Scientist: The target is a bacterial DUF177 domain-containing protein.

Target sequence: MKEENKYSIQFSGLAEGKHQFEFQISKDLLEIYGQTEINDMNIKVDALMEKTSRHMAFVFHIEGVINVQCDRCLDYFDLELNFDNKLHVIFGEETSDITDIDDRMVLSRKEDKIDLAKHFYDYINLQIPLKKIHSDDENGDSTCNKKMLDNLEKFLGEQSPSNKVDPRWDKLKHLHN

Starting minibinder: SRIERILRRLDRLMEENGAPANLKEDFRWVRFMRENGAPEARIYELIGQFVFRFDIFLRIKRRQ

In silico complex, binder last:
């Protein structure tokens, strides 16, 4: 099975009306499109497609986890993602996905399948939060890797002169939402 | 400063384009980090990450 078909839908043999598809998105998507803030991911997409002679309208529900580096302790952890996206595909003469209005793309009438990989990649990247810090526990305490925090404190002390305190790093170690 | 001019420009662009809640929250995080003394290099890195995502938003929601 070829990786380029993993995120594709063969629509040409499908009747008009509603169809459902499921995709499992993993690290292979990151390898296709290059560098990202994501170390690894495990994401499920539930797609509802409505097909007519003139268009395909998708509603995607995207849910799962991404593995990212914590901005405070520098260890890796999972962030949960849960969101929806839409894609409107119009059948036309030449395939294009950039010149459309309101999340539309044009797919050539000669095509019998649609590759959703780039769309999934973009949707996920749009949802990555800038704030990537371990959640607090039920008591409001940090769940960061304590050994990593201790090592960072030693390193910061070695970089700062022994007579100096860097208050910016102290603030960052105690940041929470 | 240069950073503040960049942030005001991004704020205007977000309002003009109807940025979604997640991007507004990310922008607030950049300002929070700056107000709490994060190094300028870190602030520029966060701005770059924000701009990357904002550009994706604009491509997906592009108005003609």
């Amino acid at each position: 099975m070829k990786e380029e078909n993993k995120y594709s839908i063969q629509f040409s043999g499908l009747a008009e009306g509603k169809h459902q598809f499921e995709f499992q998105i993993s690290k292979d998507l990151l390898e296709i499109y290059g560098q990202t803030e994501i170390n690894d991911m495990n994401i499920k997409v539930d797609a509802l497609m409505e097909k007519t002679s003139r268009h395909m309208a998708f509603v995607f529900h995207i849910e799962g986890v991404i593995n990212v580096q914590c901005d405070r302790c520098l260890d890796y952890f999972d962030l949960e993602l849960n969101f929806d996206n839409k894609l409107h595909v119009i059948f036309g003469e030449e395939t294009s996905d950039i010149t459309d209005i309101d999340d539309r793309m044009v797919l050539s009438r000669k095509e019998d399948k649609i590759d959703l990989a780039k769309h999934f990649y973009d949707y996920i990247n749009l949802q990555i939060p800038l704030k990537k810090i371990h959640s607090d526990d039920e008591n409001g305490d940090s769940t960061c890797n304590k050994k990593m925090l201790d090592n960072l404190e030693k390193f910061l002390g070695e970089q700062s002169p022994s007579n100096k305190v860097d208050p910016r790093w102290d603030k960052l170690k105690h940041l929470h939402n | 400063s240069r950073i503040e001019r960049i942030l005001r420009r991004l704020d205007r662009l977000m309002e003009e384009n109807g940025a979604p809640a997640n991007l507004k929250e990310d922008f607030r995080w950049v300002r929070f980090m700056r107000e709490n003394g994060a190094p300028e290099a870190r602030i520029y890195e966060l701005i770059g990450q924000f701009v990357f995502r904002f550009d994706i938003f604009l491509r997906i929601k592009r108005r003609q």

Every binding effect and structure described here is computed by a prediction model, not measured in a laboratory.

The first trial combines D26F, G37W and P39Y. The binder's D26, in helix 2, lies against target L130 and hydrogen-bonds to its backbone, while loop residues G37 and P39 graze target R168. Do these swaps improve predicted binding, or are they a liability?

Colleague: They're a large liability, leaving no reliable modelled placement. Phenylalanine cannot make that side-chain hydrogen bond, and aromatics may distort the loop, but the blame can't be divided.

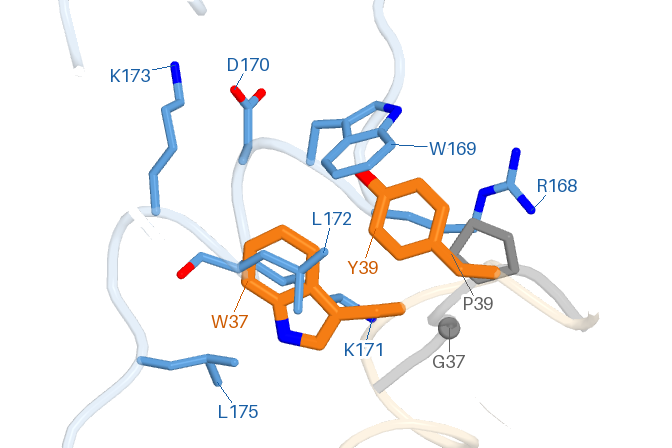
G37W and P39Y on the earlier pose near target R168 and W169, with old side chains gray, new ones orange and target residues blue. Each close-up shows one of several predicted models, with close polar atoms joined by dashes; some don't hold up in repeat predictions, and the text doesn't count them.

Scientist: Next, D26N comes with W29Y, also in helix 2, where the tryptophan rests on target L130, K131 and I133. Is this variant predicted to be a poorer binder than the starting design?

Colleague: No, a better one, and it becomes the baseline. N26 keeps the backbone hydrogen bond and adds target P129, while Y29 retains L130 and K131. In helix 3, binder R53 gains L130 but loses its bond to target N125, and binder F57 leaves target L126. A neutral amide may suit this greasy loop better than a charge, though neither swap is isolated.

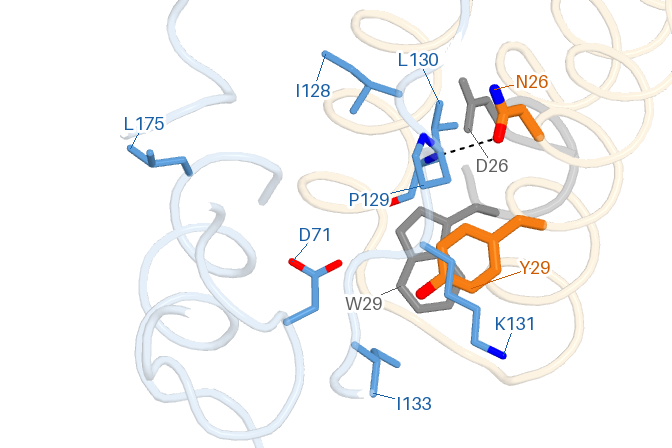
D26N and W29Y beside target P129, L130, K131 and I133.

Scientist: Now N22Y, N26W and F52L. Binder N22 and N26 bond to the backbone of target L126 and L130, respectively, and F52 in helix 3 touches target N125. Real talk, is this bad news for predicted binding?

Colleague: Yes, it suffers badly, and no trustworthy pose emerges. Replacing both small amides with bulky rings probably disrupts those bonds, though F52L may contribute.

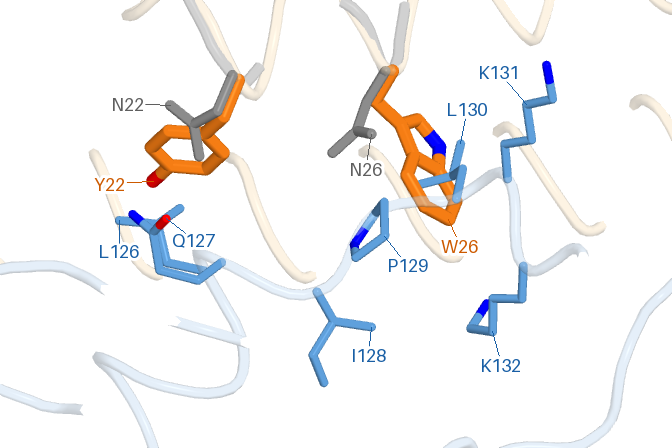
N22Y and N26W on the earlier pose, near target L126, P129 and L130.

Scientist: E45K reverses a helix 3 charge that has no steady target contact. Does the modelled binder become less sticky?

Colleague: No, stickier, so K45 joins the baseline. It makes no lasting contact either, leaving the gain unexplained, although longer-range electrostatics could matter.

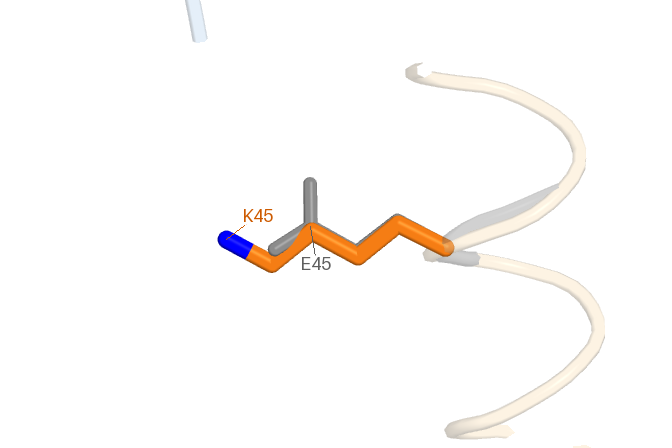
E45K, with the old binder laid onto the new pose.

Scientist: M14A shortens a helix 1 residue that stays off the target. Compared with the baseline, has predicted binding improved?

Colleague: No, it has declined sharply. A14 also stays clear, yet the pose shifts. Methionine may help pack the binder's helices together.

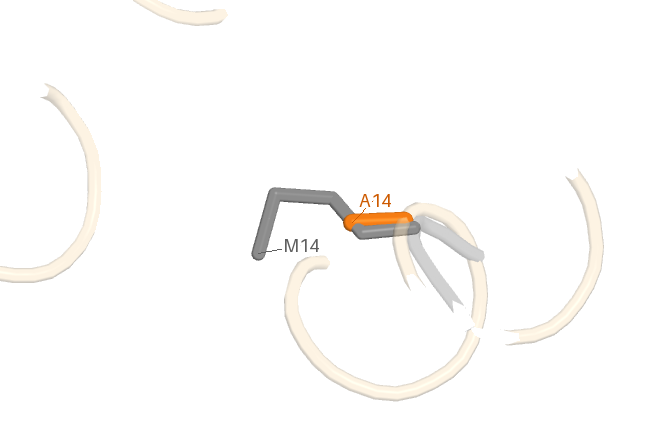
M14A, with the old binder laid onto the new pose.

Scientist: Take D11E in helix 1 with F32Y in helix 2. Neither original residue holds a target contact. Is the pair a predicted improvement or a liability?

Colleague: A liability. The binder settles differently, but neither new side chain engages the target, so the contacts offer no explanation.

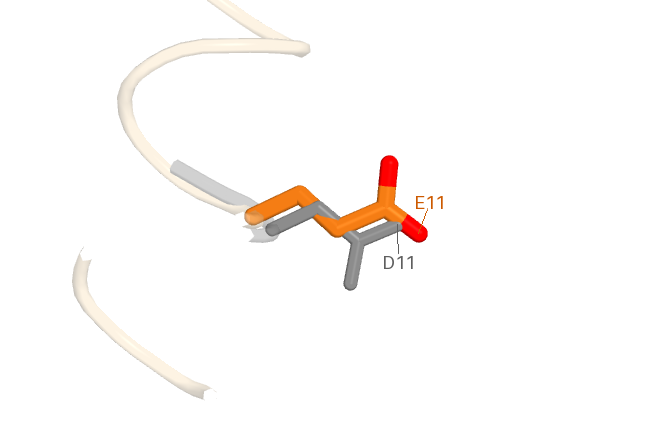
D11E, with no target residue close enough to draw.

Scientist: This trial pairs F32Y with F27L, another helix 2 position without steady target contact. Is it a poorer binder in the model?

Colleague: Yes, far poorer. Both stay off the target, but binder N26 loses target P129 and binder I60 loses target D103. That suggests an indirect effect through the binder's own packing.

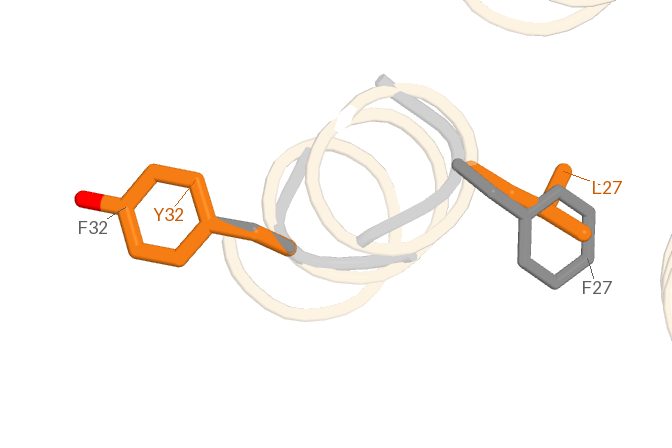
F27L and F32Y, with the old binder laid onto the new pose.

Scientist: What about P39D, F52P and I60R? The binder's P39 has no stable partner, F52 touches target N125, and I60 in helix 3 sits against target D103 and Y123. Bad news for predicted binding?

Colleague: Yes, very bad, despite new contacts. D39 reaches target R168, and R60 forms salt bridges with target D103 and D122 and hydrogen bonds with D100 and H119. But P52 makes no contact, the pose moves, and binder R63 loses its salt bridge to D103. A helix-breaking proline is a plausible culprit, though not a proven one.

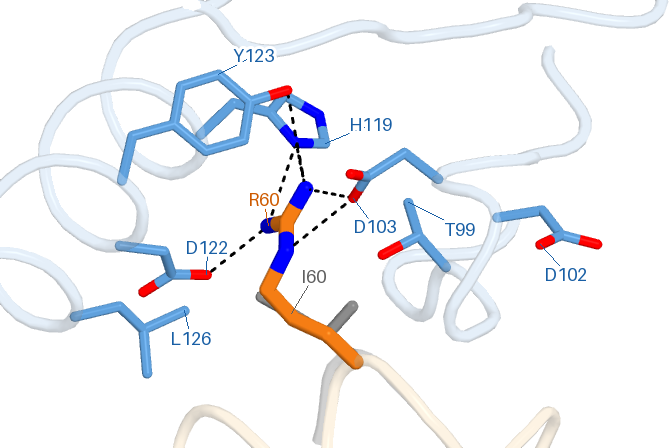
I60R among target D103, H119, D122 and Y123.

Scientist: Then comes F27L alone, replacing that phenylalanine with no target partner. Is the binder predicted to be less sticky?

Colleague: Yes, much less, so this swap is damaging without F32Y. L27 makes no contact and the pose shifts. The larger ring probably supports the helical bundle.

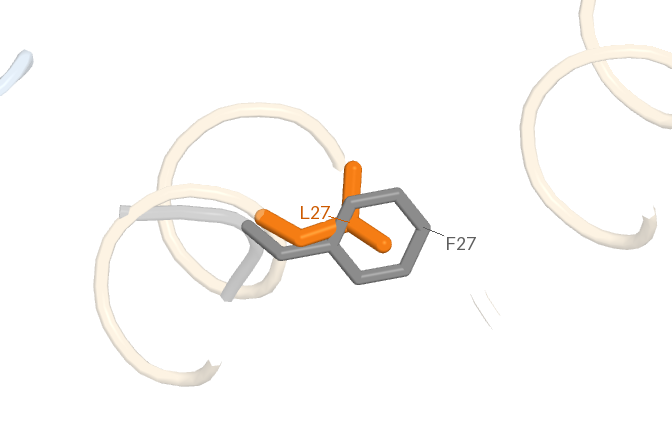
F27L, with the old binder laid onto the new pose.

Scientist: D11E and F32Y return, now with R9E in helix 1. None of the original three holds on to the target. Has computed binding improved over the baseline?

Colleague: Yes, and all three carry forward. E9 lies against target W169, while E11 and Y32 still lack contacts. Since that pair fared worse alone, R9E makes the difference in this background, perhaps by helping helix 1 settle beside the tryptophan.

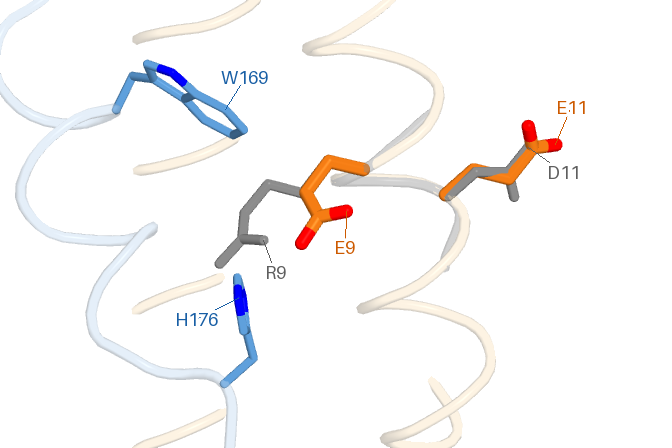
R9E and D11E near target W169 and H176, with the old binder laid onto the new pose.

Scientist: Consider L46V, G48A and R53P in helix 3. L46 brushes target L130, and G48 brushes target D166 and R168. R53 forms a salt bridge with target E37, bonds to the I128 backbone and leans on I128 and L130. Predicted improvement or liability?

Colleague: A severe liability, with no dependable pose. Proline removes arginine's charge and reach and may kink the helix, though the other swaps could share responsibility.

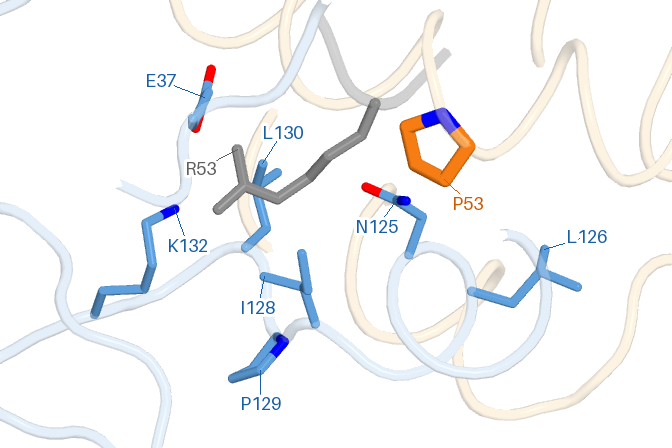
R53P near target E37, I128, L130 and K132.

Scientist: Also in helix 3 are E40F, F50V and R63N. E40 skims target S162 and N163, F50 skims L130, and R63 pairs with target D103. Is this a poorer predicted binder?

Colleague: Yes, by a wide margin, and its placement is uncertain. Asparagine cannot form the salt bridge, and valine may leave a hole in the binder, but their effects aren't separated.

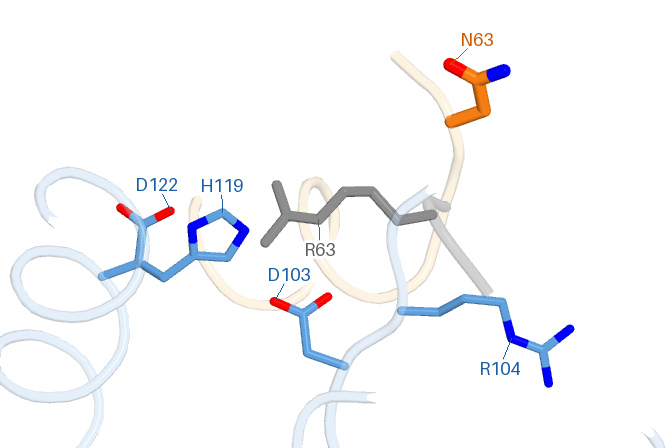
R63N on the earlier pose, near target D103 and R104.

Scientist: E9D and L13R alter helix 1, where E9 touches target W169 and L13 just reaches target H176. Is that bad news in the model?

Colleague: Yes, binding suffers. Neither replacement holds a contact, and the pose shifts. Binder R62 gains target I98, but binder I6, A41 and V51 lose target W169, S162 and L172, respectively. Aspartate may be too short, or arginine may disturb the helix's packing.

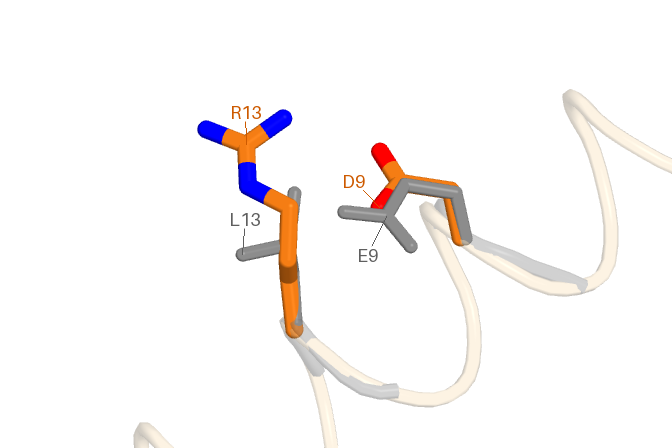
E9D and L13R, with the old binder laid onto the new pose.

Scientist: R63K keeps a positive charge where the binder's arginine pairs with target D103. Does predicted stickiness fall?

Colleague: Yes, it falls. Lysine keeps the salt bridge, but the binder shifts and loses those same I6, A41 and V51 contacts. Charge alone seems insufficient, and arginine's broader tip may set the geometry.

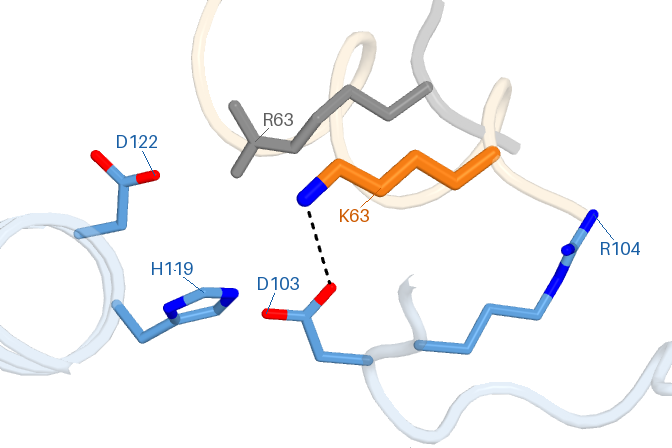
R63K beside target D103, R104, H119 and D122.

Scientist: R63L puts a hydrophobic residue in place of that D103 partner. Has predicted binding improved?

Colleague: No, it has declined. The salt bridge disappears, binder I56 leaves target N125 and L126, and binder Q64 loses its bond to target D102. Binder L23 gains L126, apparently without compensating. Leucine seems ill-suited to this acidic patch.

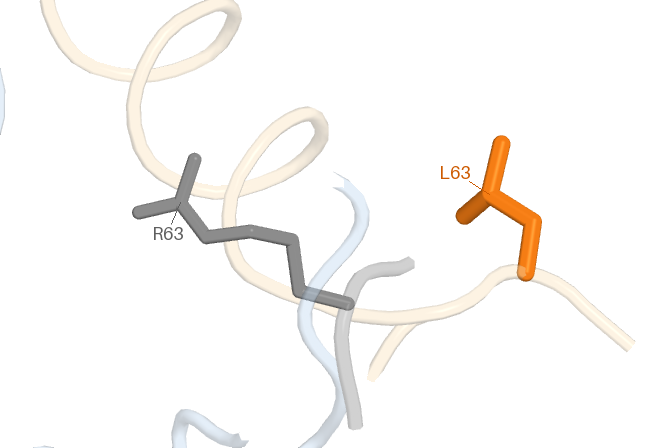
R63L, with the old binder laid onto the new pose.

Scientist: I6F enlarges a helix 1 residue resting on target W169. Does it help predicted binding or hurt it?

Colleague: It hurts. F6 loses the tryptophan and the pose changes, although binder Q64 picks up target D103. The ring may fit this spot less well than isoleucine.

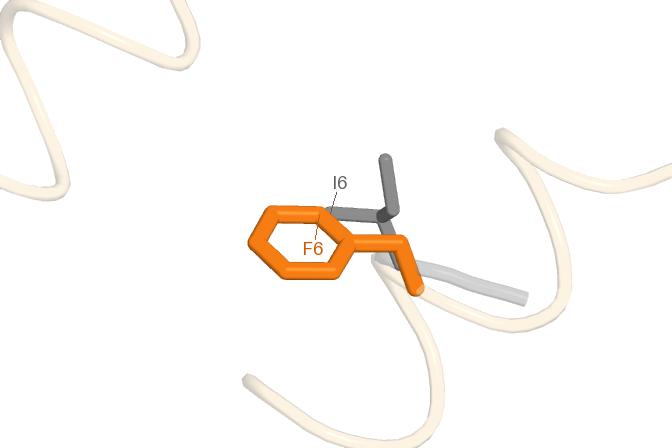
I6F, with the old binder laid onto the new pose.

Scientist: Which design comes out best overall?

Colleague: The one carrying R9E, D11E, D26N, W29Y, F32Y and E45K. It is predicted to bind far better than the start, with a confidently modelled interface.

Its sequence: SRIERILRELERLMEENGAPANLKENFRYVRYMRENGAPEARIYKLIGQFVFRFDIFLRIKRRQ

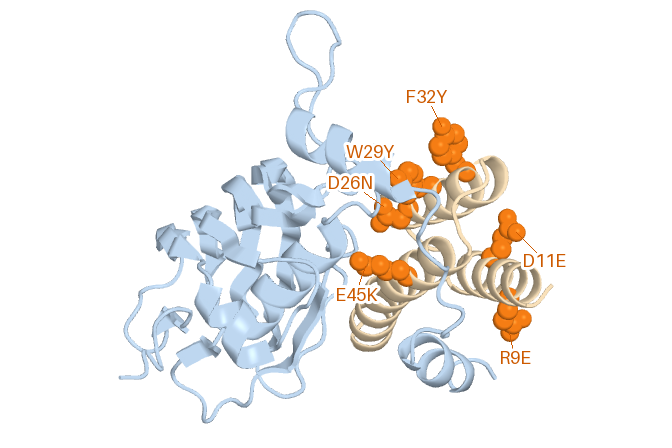
The final complex, target pale blue and binder pale orange, with side chains that differ from the start as orange spheres.

Scientist: So what does this target want from a binder?

Colleague: The predictions favor small amides at binder positions 22 and 26, bonding to the backbone of target L126 and L130, with Y29 covering L130 and K131. They favor arginines at 53, 59 and 63 opposite target E37, D122 and D103, though only 63 is varied alone. Binder F52, I56 and I60 supply hydrophobic packing around target D122 to L126. Target W169 is met by binder I6, E9, L10 and V51, and target L172 by V51 and F54.

Away from the interface, the predictions favor K45 and keeping M14 and F27 at full size. They disfavor phenylalanine at 6, lysine or leucine at 63, and combinations that put bulky rings at 22 and 26 or proline inside helix 3.